User: The target is small ribosomal subunit protein uS8 from Thermodesulfovibrio yellowstonii.

Target sequence: MITDPISDMLTRIRNAIKVKADKVDIPASRMKIEISKILKEEGFIKSYKIIKDKKQGIIRINLKYTSEGDSVISNLQRISKPGRRVYVSKDEIPHVMGGLGVAILTTSQGVMTDKECRHKGVGGEVICYIW

Starting binder: QLPTRAELEALAREVFEASKKIKSRSRTREIIFEAFRAAAKRKGLKSIDEANWNEFFALVGALHEEERRRQ

The two are predicted to dock like this:
Amino acid sequence: MITDPISDMLTRIRNAIKVKADKVDIPASRMKIEISKILKEEGFIKSYKIIKDKKQGIIRINLKYTSEGDSVISNLQRISKPGRRVYVSKDEIPHVMGGLGVAILTTSQGVMTDKECRHKGVGGEVICYIW
Amino acid sequence: QLPTRAELEALAREVFEASKKIKSRSRTREIIFEAFRAAAKRKGLKSIDEANWNEFFALVGALHEEERRRQ
């Protein structure tokens, strides 16, 4: 049983990077797909695809590395966790690493980045930081 | 040989100046990676650990935040 599926996703990505894997497979869910979409849009991964199986499906993430072999993802931090949730108002949207990183939030208007939250004037639950 | 704090600060200012006008955060992060690797290679620093990289990235981030607040 996985008590925190988002932490599981981030851990799978982190472990794959440590061994310089080209890809990582993650059990699919709506939230994880939305996170993968943001990772692609923000340039942290090369691509992702959804592979149908007899269960919930698989997200296959193609990991991105520089020409020198360094991972484009420097860190992934789970922020809001079961048992310790973190919510912010529209005026408290975090700046990750001086604005160079990304915060992913869930809001009443969907899953989005810190930049989009500021643009739309909404707050929400802070899911993770990525830089 | 690991870089000293002063060396990281000097490099962070160099990289900040090279990246401060870039609007895309993805592109800015790419510039930071390339500049750090180029500088490390020039200084013969082969043993750069995760802590040094994170410290460097945070220094560059602080400079970008400072610039953002001035505007």

All structures and binding outcomes here are computed, not measured.

The first design carries R25L and G61Y. Binder Arg25, on helix 2, forms salt bridges with target Glu42 and Asp114, lies against Leu100 and Val102, and hydrogen-bonds to the Gly101 backbone. Binder Gly61, on helix 3, grazes target Met97, Gly98 and Leu100. What happens?

Expert: The design ranks far lower than the start, and the model cannot place it reliably on the target. Leucine gives up the charge, and tyrosine may crowd the target loop, so either mutation could be responsible.

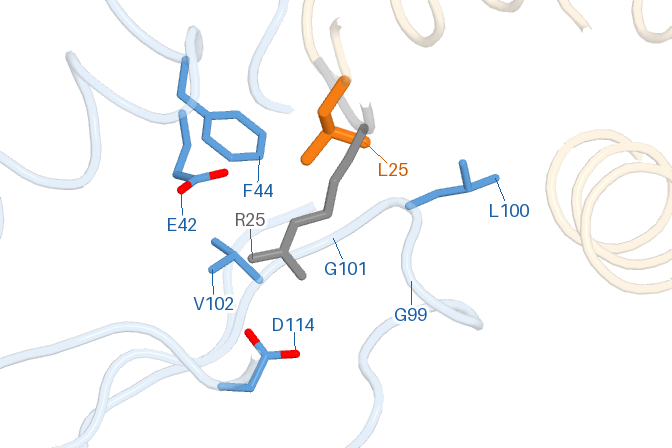
R25L with target Glu42, Leu100 and Asp114, showing the old side chain in gray, the new one in orange and target residues in blue. Here and below, any dashes link polar atoms that lie close in one sampled model; the text follows the consensus of the predictions, so the two can differ.

User: What about R25Y with H64L? Binder Arg25 pairs with the two target acids, and binder His64, on helix 3, rests on target Leu100.

Expert: This pair is predicted to bind far worse. No dependable arrangement emerges, so there are no new contacts to interpret, and the two mutations' effects cannot be separated.

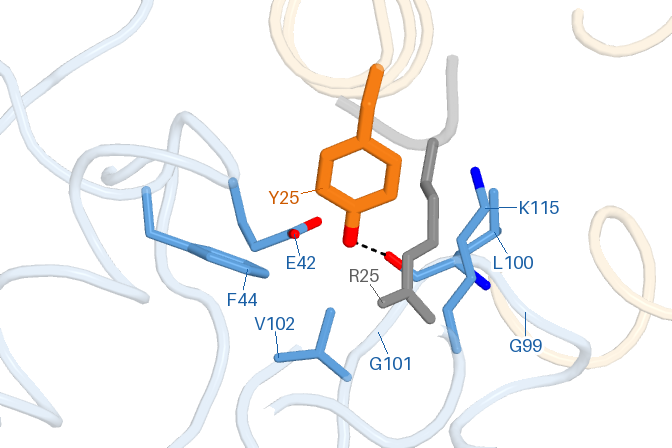
R25Y with target Glu42, Leu100 and Lys115.

User: And R25Q alone, replacing the arginine that bridges target Glu42 and Asp114?

Expert: By the model, it is far less likely to bind. Glutamine only brushes target Gly99, Leu100 and Lys115, and new contacts from binder Phe57 and His64 do not compensate. This single mutation suggests that polarity is insufficient: the site seems to need arginine's reach and positive charge.

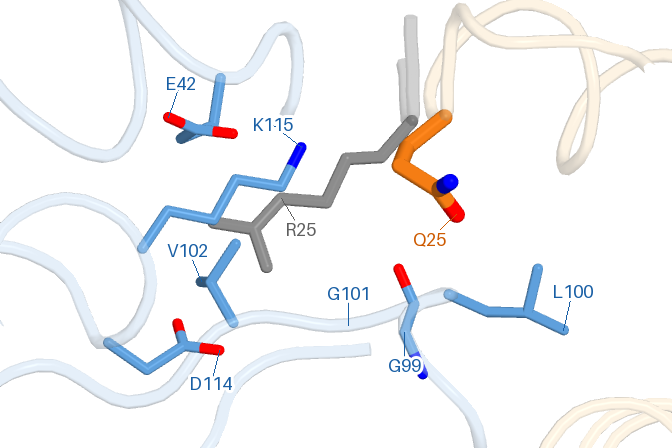
R25Q with target Glu42, Asp114 and Lys115.

User: Suppose R25Y comes with E65Q. Binder Arg25 holds the acidic site, while binder Glu65, on helix 3, touches target Gly98.

Expert: That ranks far lower. Gln65 keeps the Gly98 contact, but Tyr25 leans on target Lys115 and makes none of arginine's interactions. The missing salt bridges are the likelier cause.

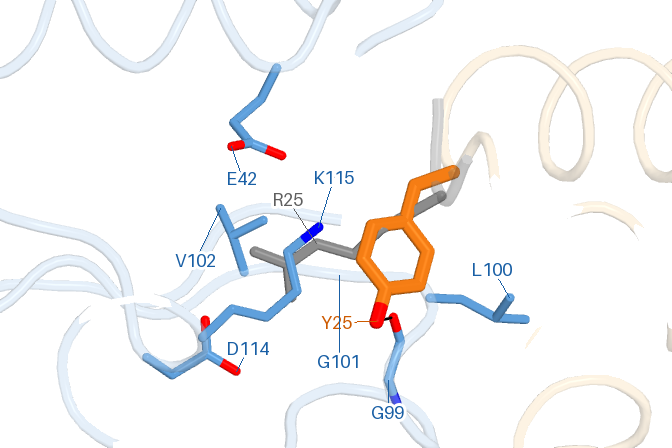
R25Y with target Glu42, Asp114 and Lys115.

User: How do E34R and E65I fare? Binder Glu34, on helix 2, has no consistent target contact, and binder Glu65 meets target Gly98.

Expert: Predicted binding is about the same, so the start remains the best design so far. Arg34 finds no steady partner either, and Ile65 still touches Gly98. Neither glutamate's charge appears essential.

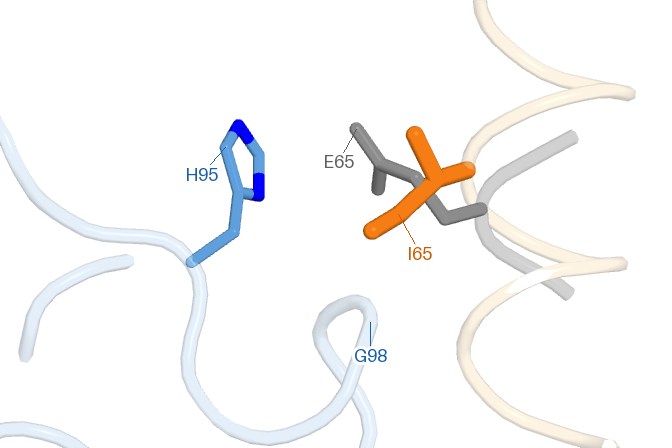
E65I with target His95 and Gly98.

User: What of R25P with R29Y? Beside Arg25 and its salt bridges, binder Arg29 hydrogen-bonds to the backbones of target Glu42 and Leu100 and lies against Phe44.

Expert: The design is predicted to bind far worse, with no trustworthy placement on the target. Both arginines are gone, and proline may also disturb helix 2, though the share of each is unknown.

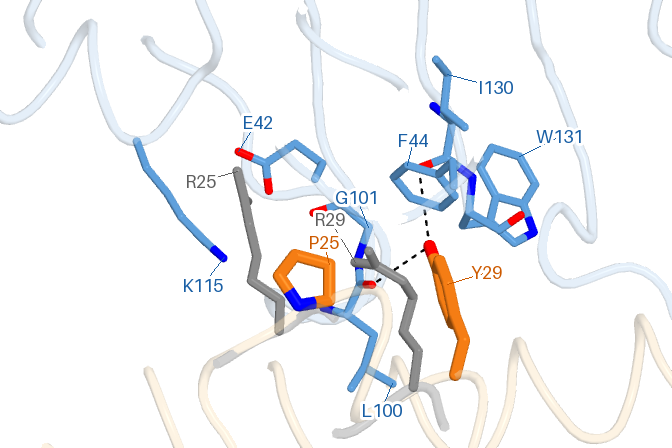
R25P and R29Y with target Glu42, Phe44 and Leu100.

User: What does F57V do? Binder Phe57, on helix 3, nestles against target Met97, Leu100 and Trp131.

Expert: It ranks lower. Of those three residues, valine reaches only Met97. This hydrophobic patch probably needs a larger side chain to cover it.

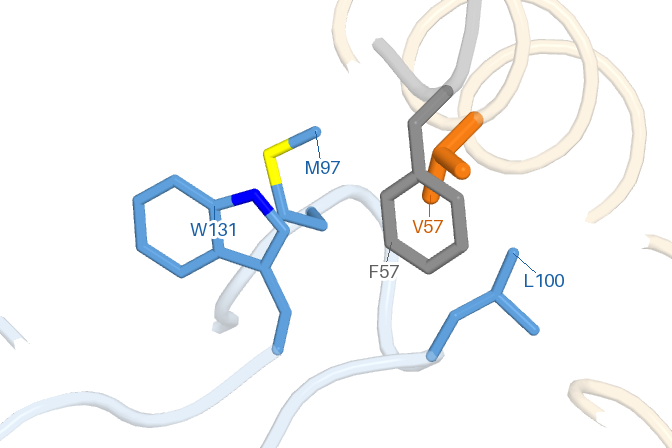
F57V with target Met97, Leu100 and Trp131.

User: And R29Y with F57Q? Binder Arg29 bonds to the target backbone, and binder Phe57 covers that hydrophobic patch.

Expert: Binding is far less likely, by the model, which settles on no reliable complex. Tyrosine probably cannot reproduce arginine's hydrogen bonds, and polar glutamine seems ill suited to the patch. Either or both could matter.

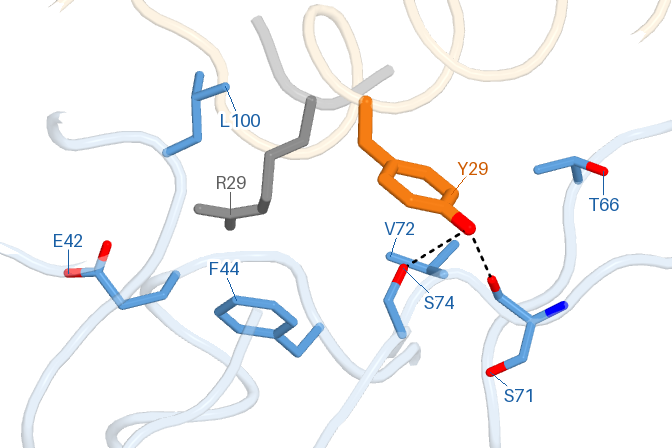
R29Y with target Glu42, Phe44 and Leu100.

User: How about W53F? Binder Trp53, on helix 3, sits against target Ser74 and hydrogen-bonds to it.

Expert: This is predicted to bind better and becomes the best design so far. Phenylalanine only skims Ser74, while binder Ile48 gains contact with target Asp70 and binder Arg68 bonds to the target Gly98 backbone. The local contacts do not explain the gain, but perhaps the smaller ring lets the binder settle more comfortably.

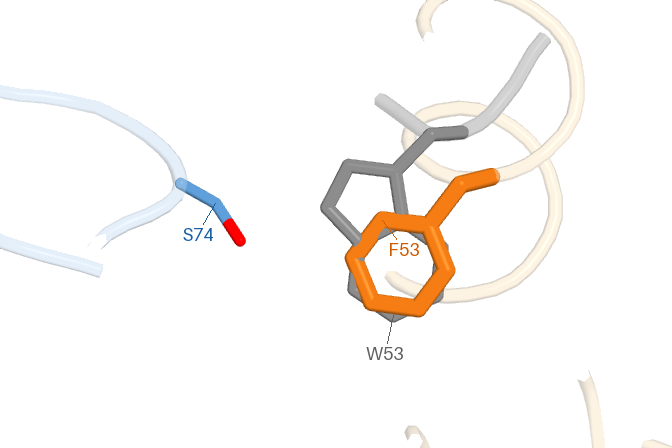
W53F with target Ser74.

User: Building on that, what do R25N and F53Q do? Binder Arg25 pairs with target Glu42 and Asp114, and binder Phe53 skims target Ser74.

Expert: The design ranks far lower, and its position on the target is uncertain. Short, neutral asparagine presumably cannot span the two acids, although Gln53 may contribute too.

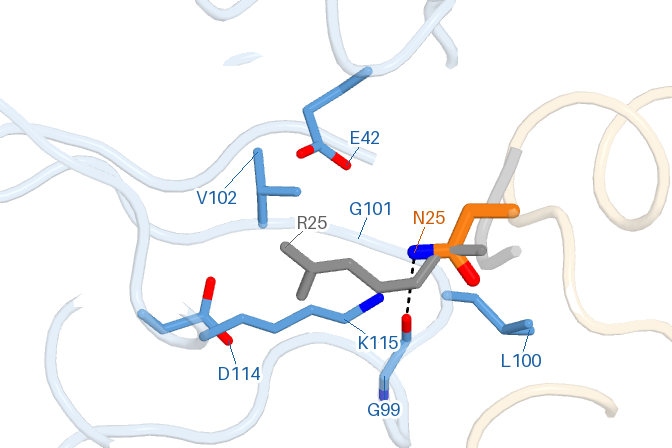
R25N with target Glu42, Val102 and Asp114.

User: What about T28V with E50R? Binder Thr28, on helix 2, touches target Leu100, while binder Glu50, on helix 3, hardly reaches target Ser74.

Expert: The model finds this more likely to bind, so both mutations join W53F. Val28 keeps the Leu100 contact, and Arg50 hydrogen-bonds to target Ser74 and the Ser71 backbone. Valine plausibly suits a nonpolar neighbor, and arginine donates hydrogen bonds that glutamate cannot, but neither can be credited alone.

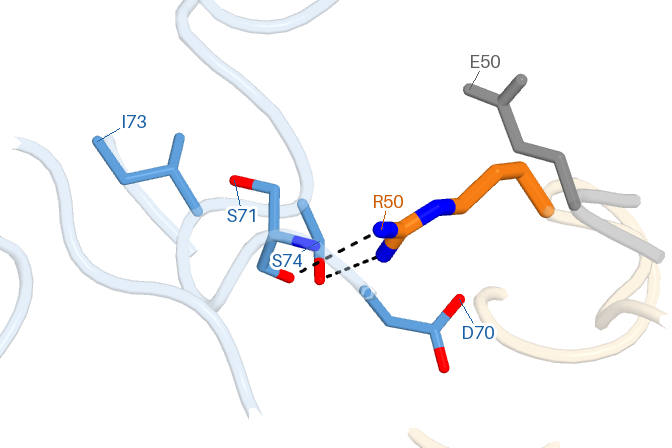
E50R with target Asp70, Ser71 and Ser74.

User: And F33L with F53Y? Binder Phe33, on helix 2, now lies against target Thr66 and Asp70, and binder Phe53 grazes target Ser74.

Expert: Together they rank higher, giving a new best design so far. Leu33 retains both contacts, Tyr53 rests against Ser74, and binder Asn54 gains a hydrogen bond to that serine. A closer fit around Ser74 may help, though the smaller leucine could matter as well.

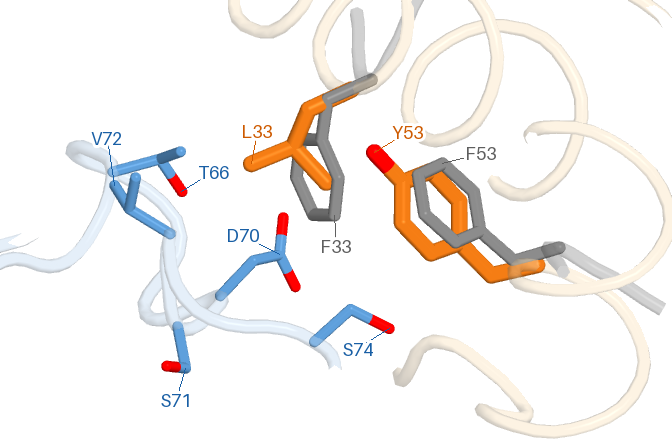
F33L and F53Y with target Thr66, Asp70 and Ser74.

User: What happens with S26K? Binder Ser26, on helix 2, hydrogen-bonds to the backbone of target Glu42.

Expert: The ranking is essentially unchanged, and serine stays. Lysine lies along target Glu42 and Gly43 but approaches the positive Lys64. Added packing may be offset by repulsion and the lost hydrogen bond.

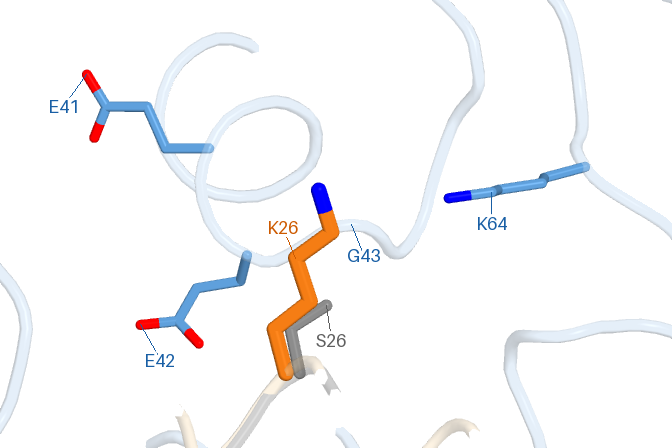
S26K with target Glu42, Gly43 and Lys64.

User: How do V28S and R50L compare? Binder Val28 touches target Leu100, and binder Arg50 bonds to the target Ser71 backbone.

Expert: The design is predicted to bind worse. Ser28 scarcely meets Leu100, and Leu50 only brushes target Ser74. Binder Arg29 also loses a salt bridge with target Glu42. Reduced packing and lost polar contacts may both count.

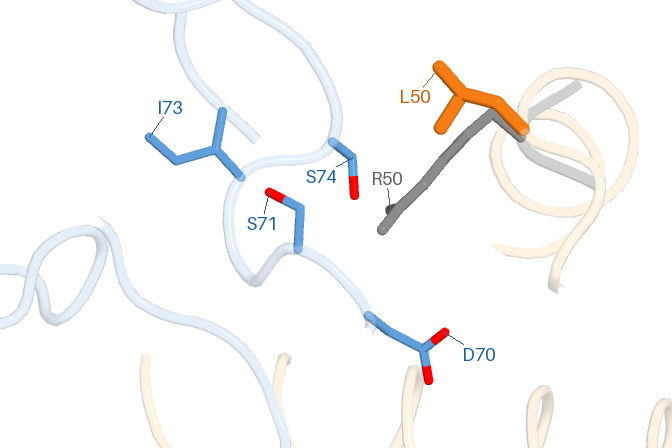
R50L with target Ser71 and Ser74.

User: What about R25Q with F57Y? Binder Arg25 keeps its salt bridges and now also touches the like-charged target Lys115. Binder Phe57 covers target Met97, Leu100 and Trp131.

Expert: It ranks far lower. Tyr57 preserves those contacts and adds target Ser74, whereas Gln25 loses both salt bridges. Given the result for R25Q alone, that mutation is the likely cause, and tyrosine's own effect remains unclear.

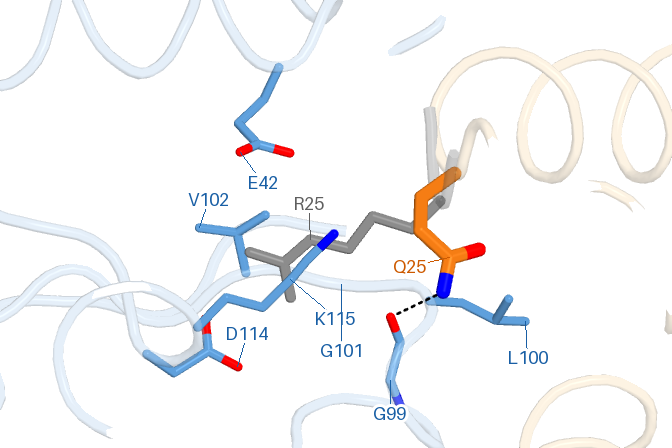
R25Q with target Glu42, Asp114 and Lys115.

User: And R37K with G61E? Binder Arg37, on helix 2, forms salt bridges with target Glu68 and Asp70 and bonds to the Glu68 backbone. Binder Gly61 lightly touches the target loop around Gly98.

Expert: This design is far less likely to bind, by the model. Lys37 keeps the Glu68 salt bridge but loses the Asp70 bridge and the backbone bond. Glu61 presses against target Met97 and Gly98, bonding to the latter's backbone. Lysine may be a poor substitute for arginine's forked tip, or glutamate may crowd the loop despite its new contacts.

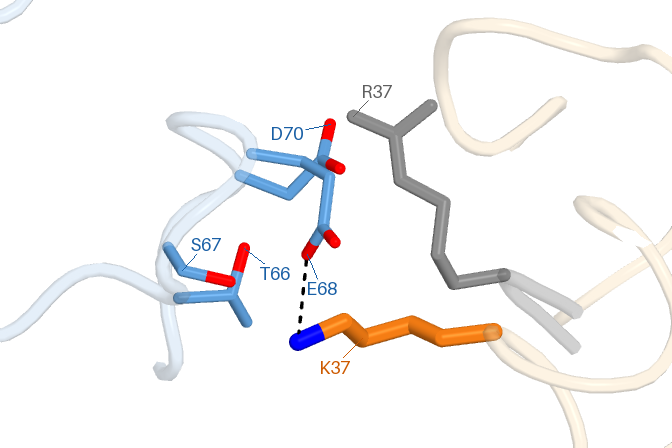
R37K with target Thr66, Glu68 and Asp70.

User: What do R25W and I48K do? Binder Arg25 bridges target Glu42 and Asp114, and binder Ile48, in a loop, rests on target Asp70.

Expert: Predicted binding is far worse, and no convincing complex forms in the model. Bulky, neutral tryptophan probably cannot satisfy the acidic site, while lysine's effect cannot be read separately.

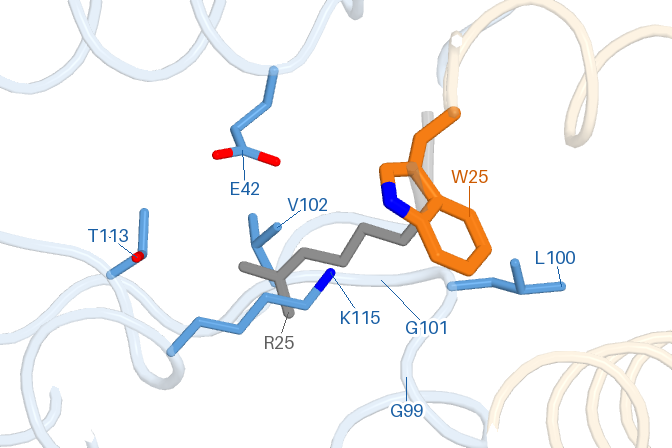
R25W with target Glu42, Leu100 and Val102.

User: Which design ranks highest overall?

Expert: The one carrying T28V, F33L, E50R and W53Y relative to the start. It is predicted to bind far better than the starting binder, with a confidently modelled interface.

Final binder: QLPTRAELEALAREVFEASKKIKSRSRVREIILEAFRAAAKRKGLKSIDRANYNEFFALVGALHEEERRRQ

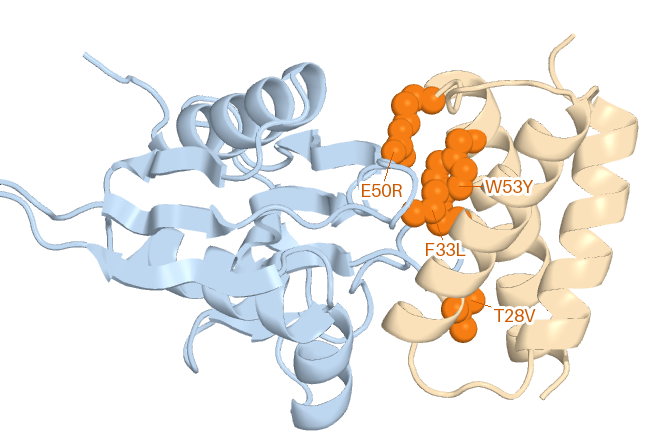
The final complex, with the target pale blue, the binder pale orange and the side chains changed by T28V, F33L, E50R and W53Y as orange spheres.

User: What does this target want from a binder?

Expert: The predictions most clearly favor arginine at binder position 25, reaching target Glu42 and Asp114. Every design that replaces it ranks far lower. They also favor a large hydrophobic side chain such as binder Phe57 over target Met97, Leu100 and Trp131. Binder Arg29, bonding to the target backbone, and binder Arg37, facing target Glu68 and Asp70, look worth keeping, though that evidence comes from paired mutations.

Around this core, phenylalanine ranks above tryptophan at binder position 53. The highest-ranked combination has tyrosine there against target Ser74, nonpolar Val28 on target Leu100, Leu33 by target Thr66, and Arg50 donating a hydrogen bond to target Ser71. Binder positions 26, 34 and 65 appear more tolerant.

The predictions argue against neutral replacements for Arg25 and a small side chain at position 57. They also suggest caution about enlarging binder Gly61, although no design changes it alone.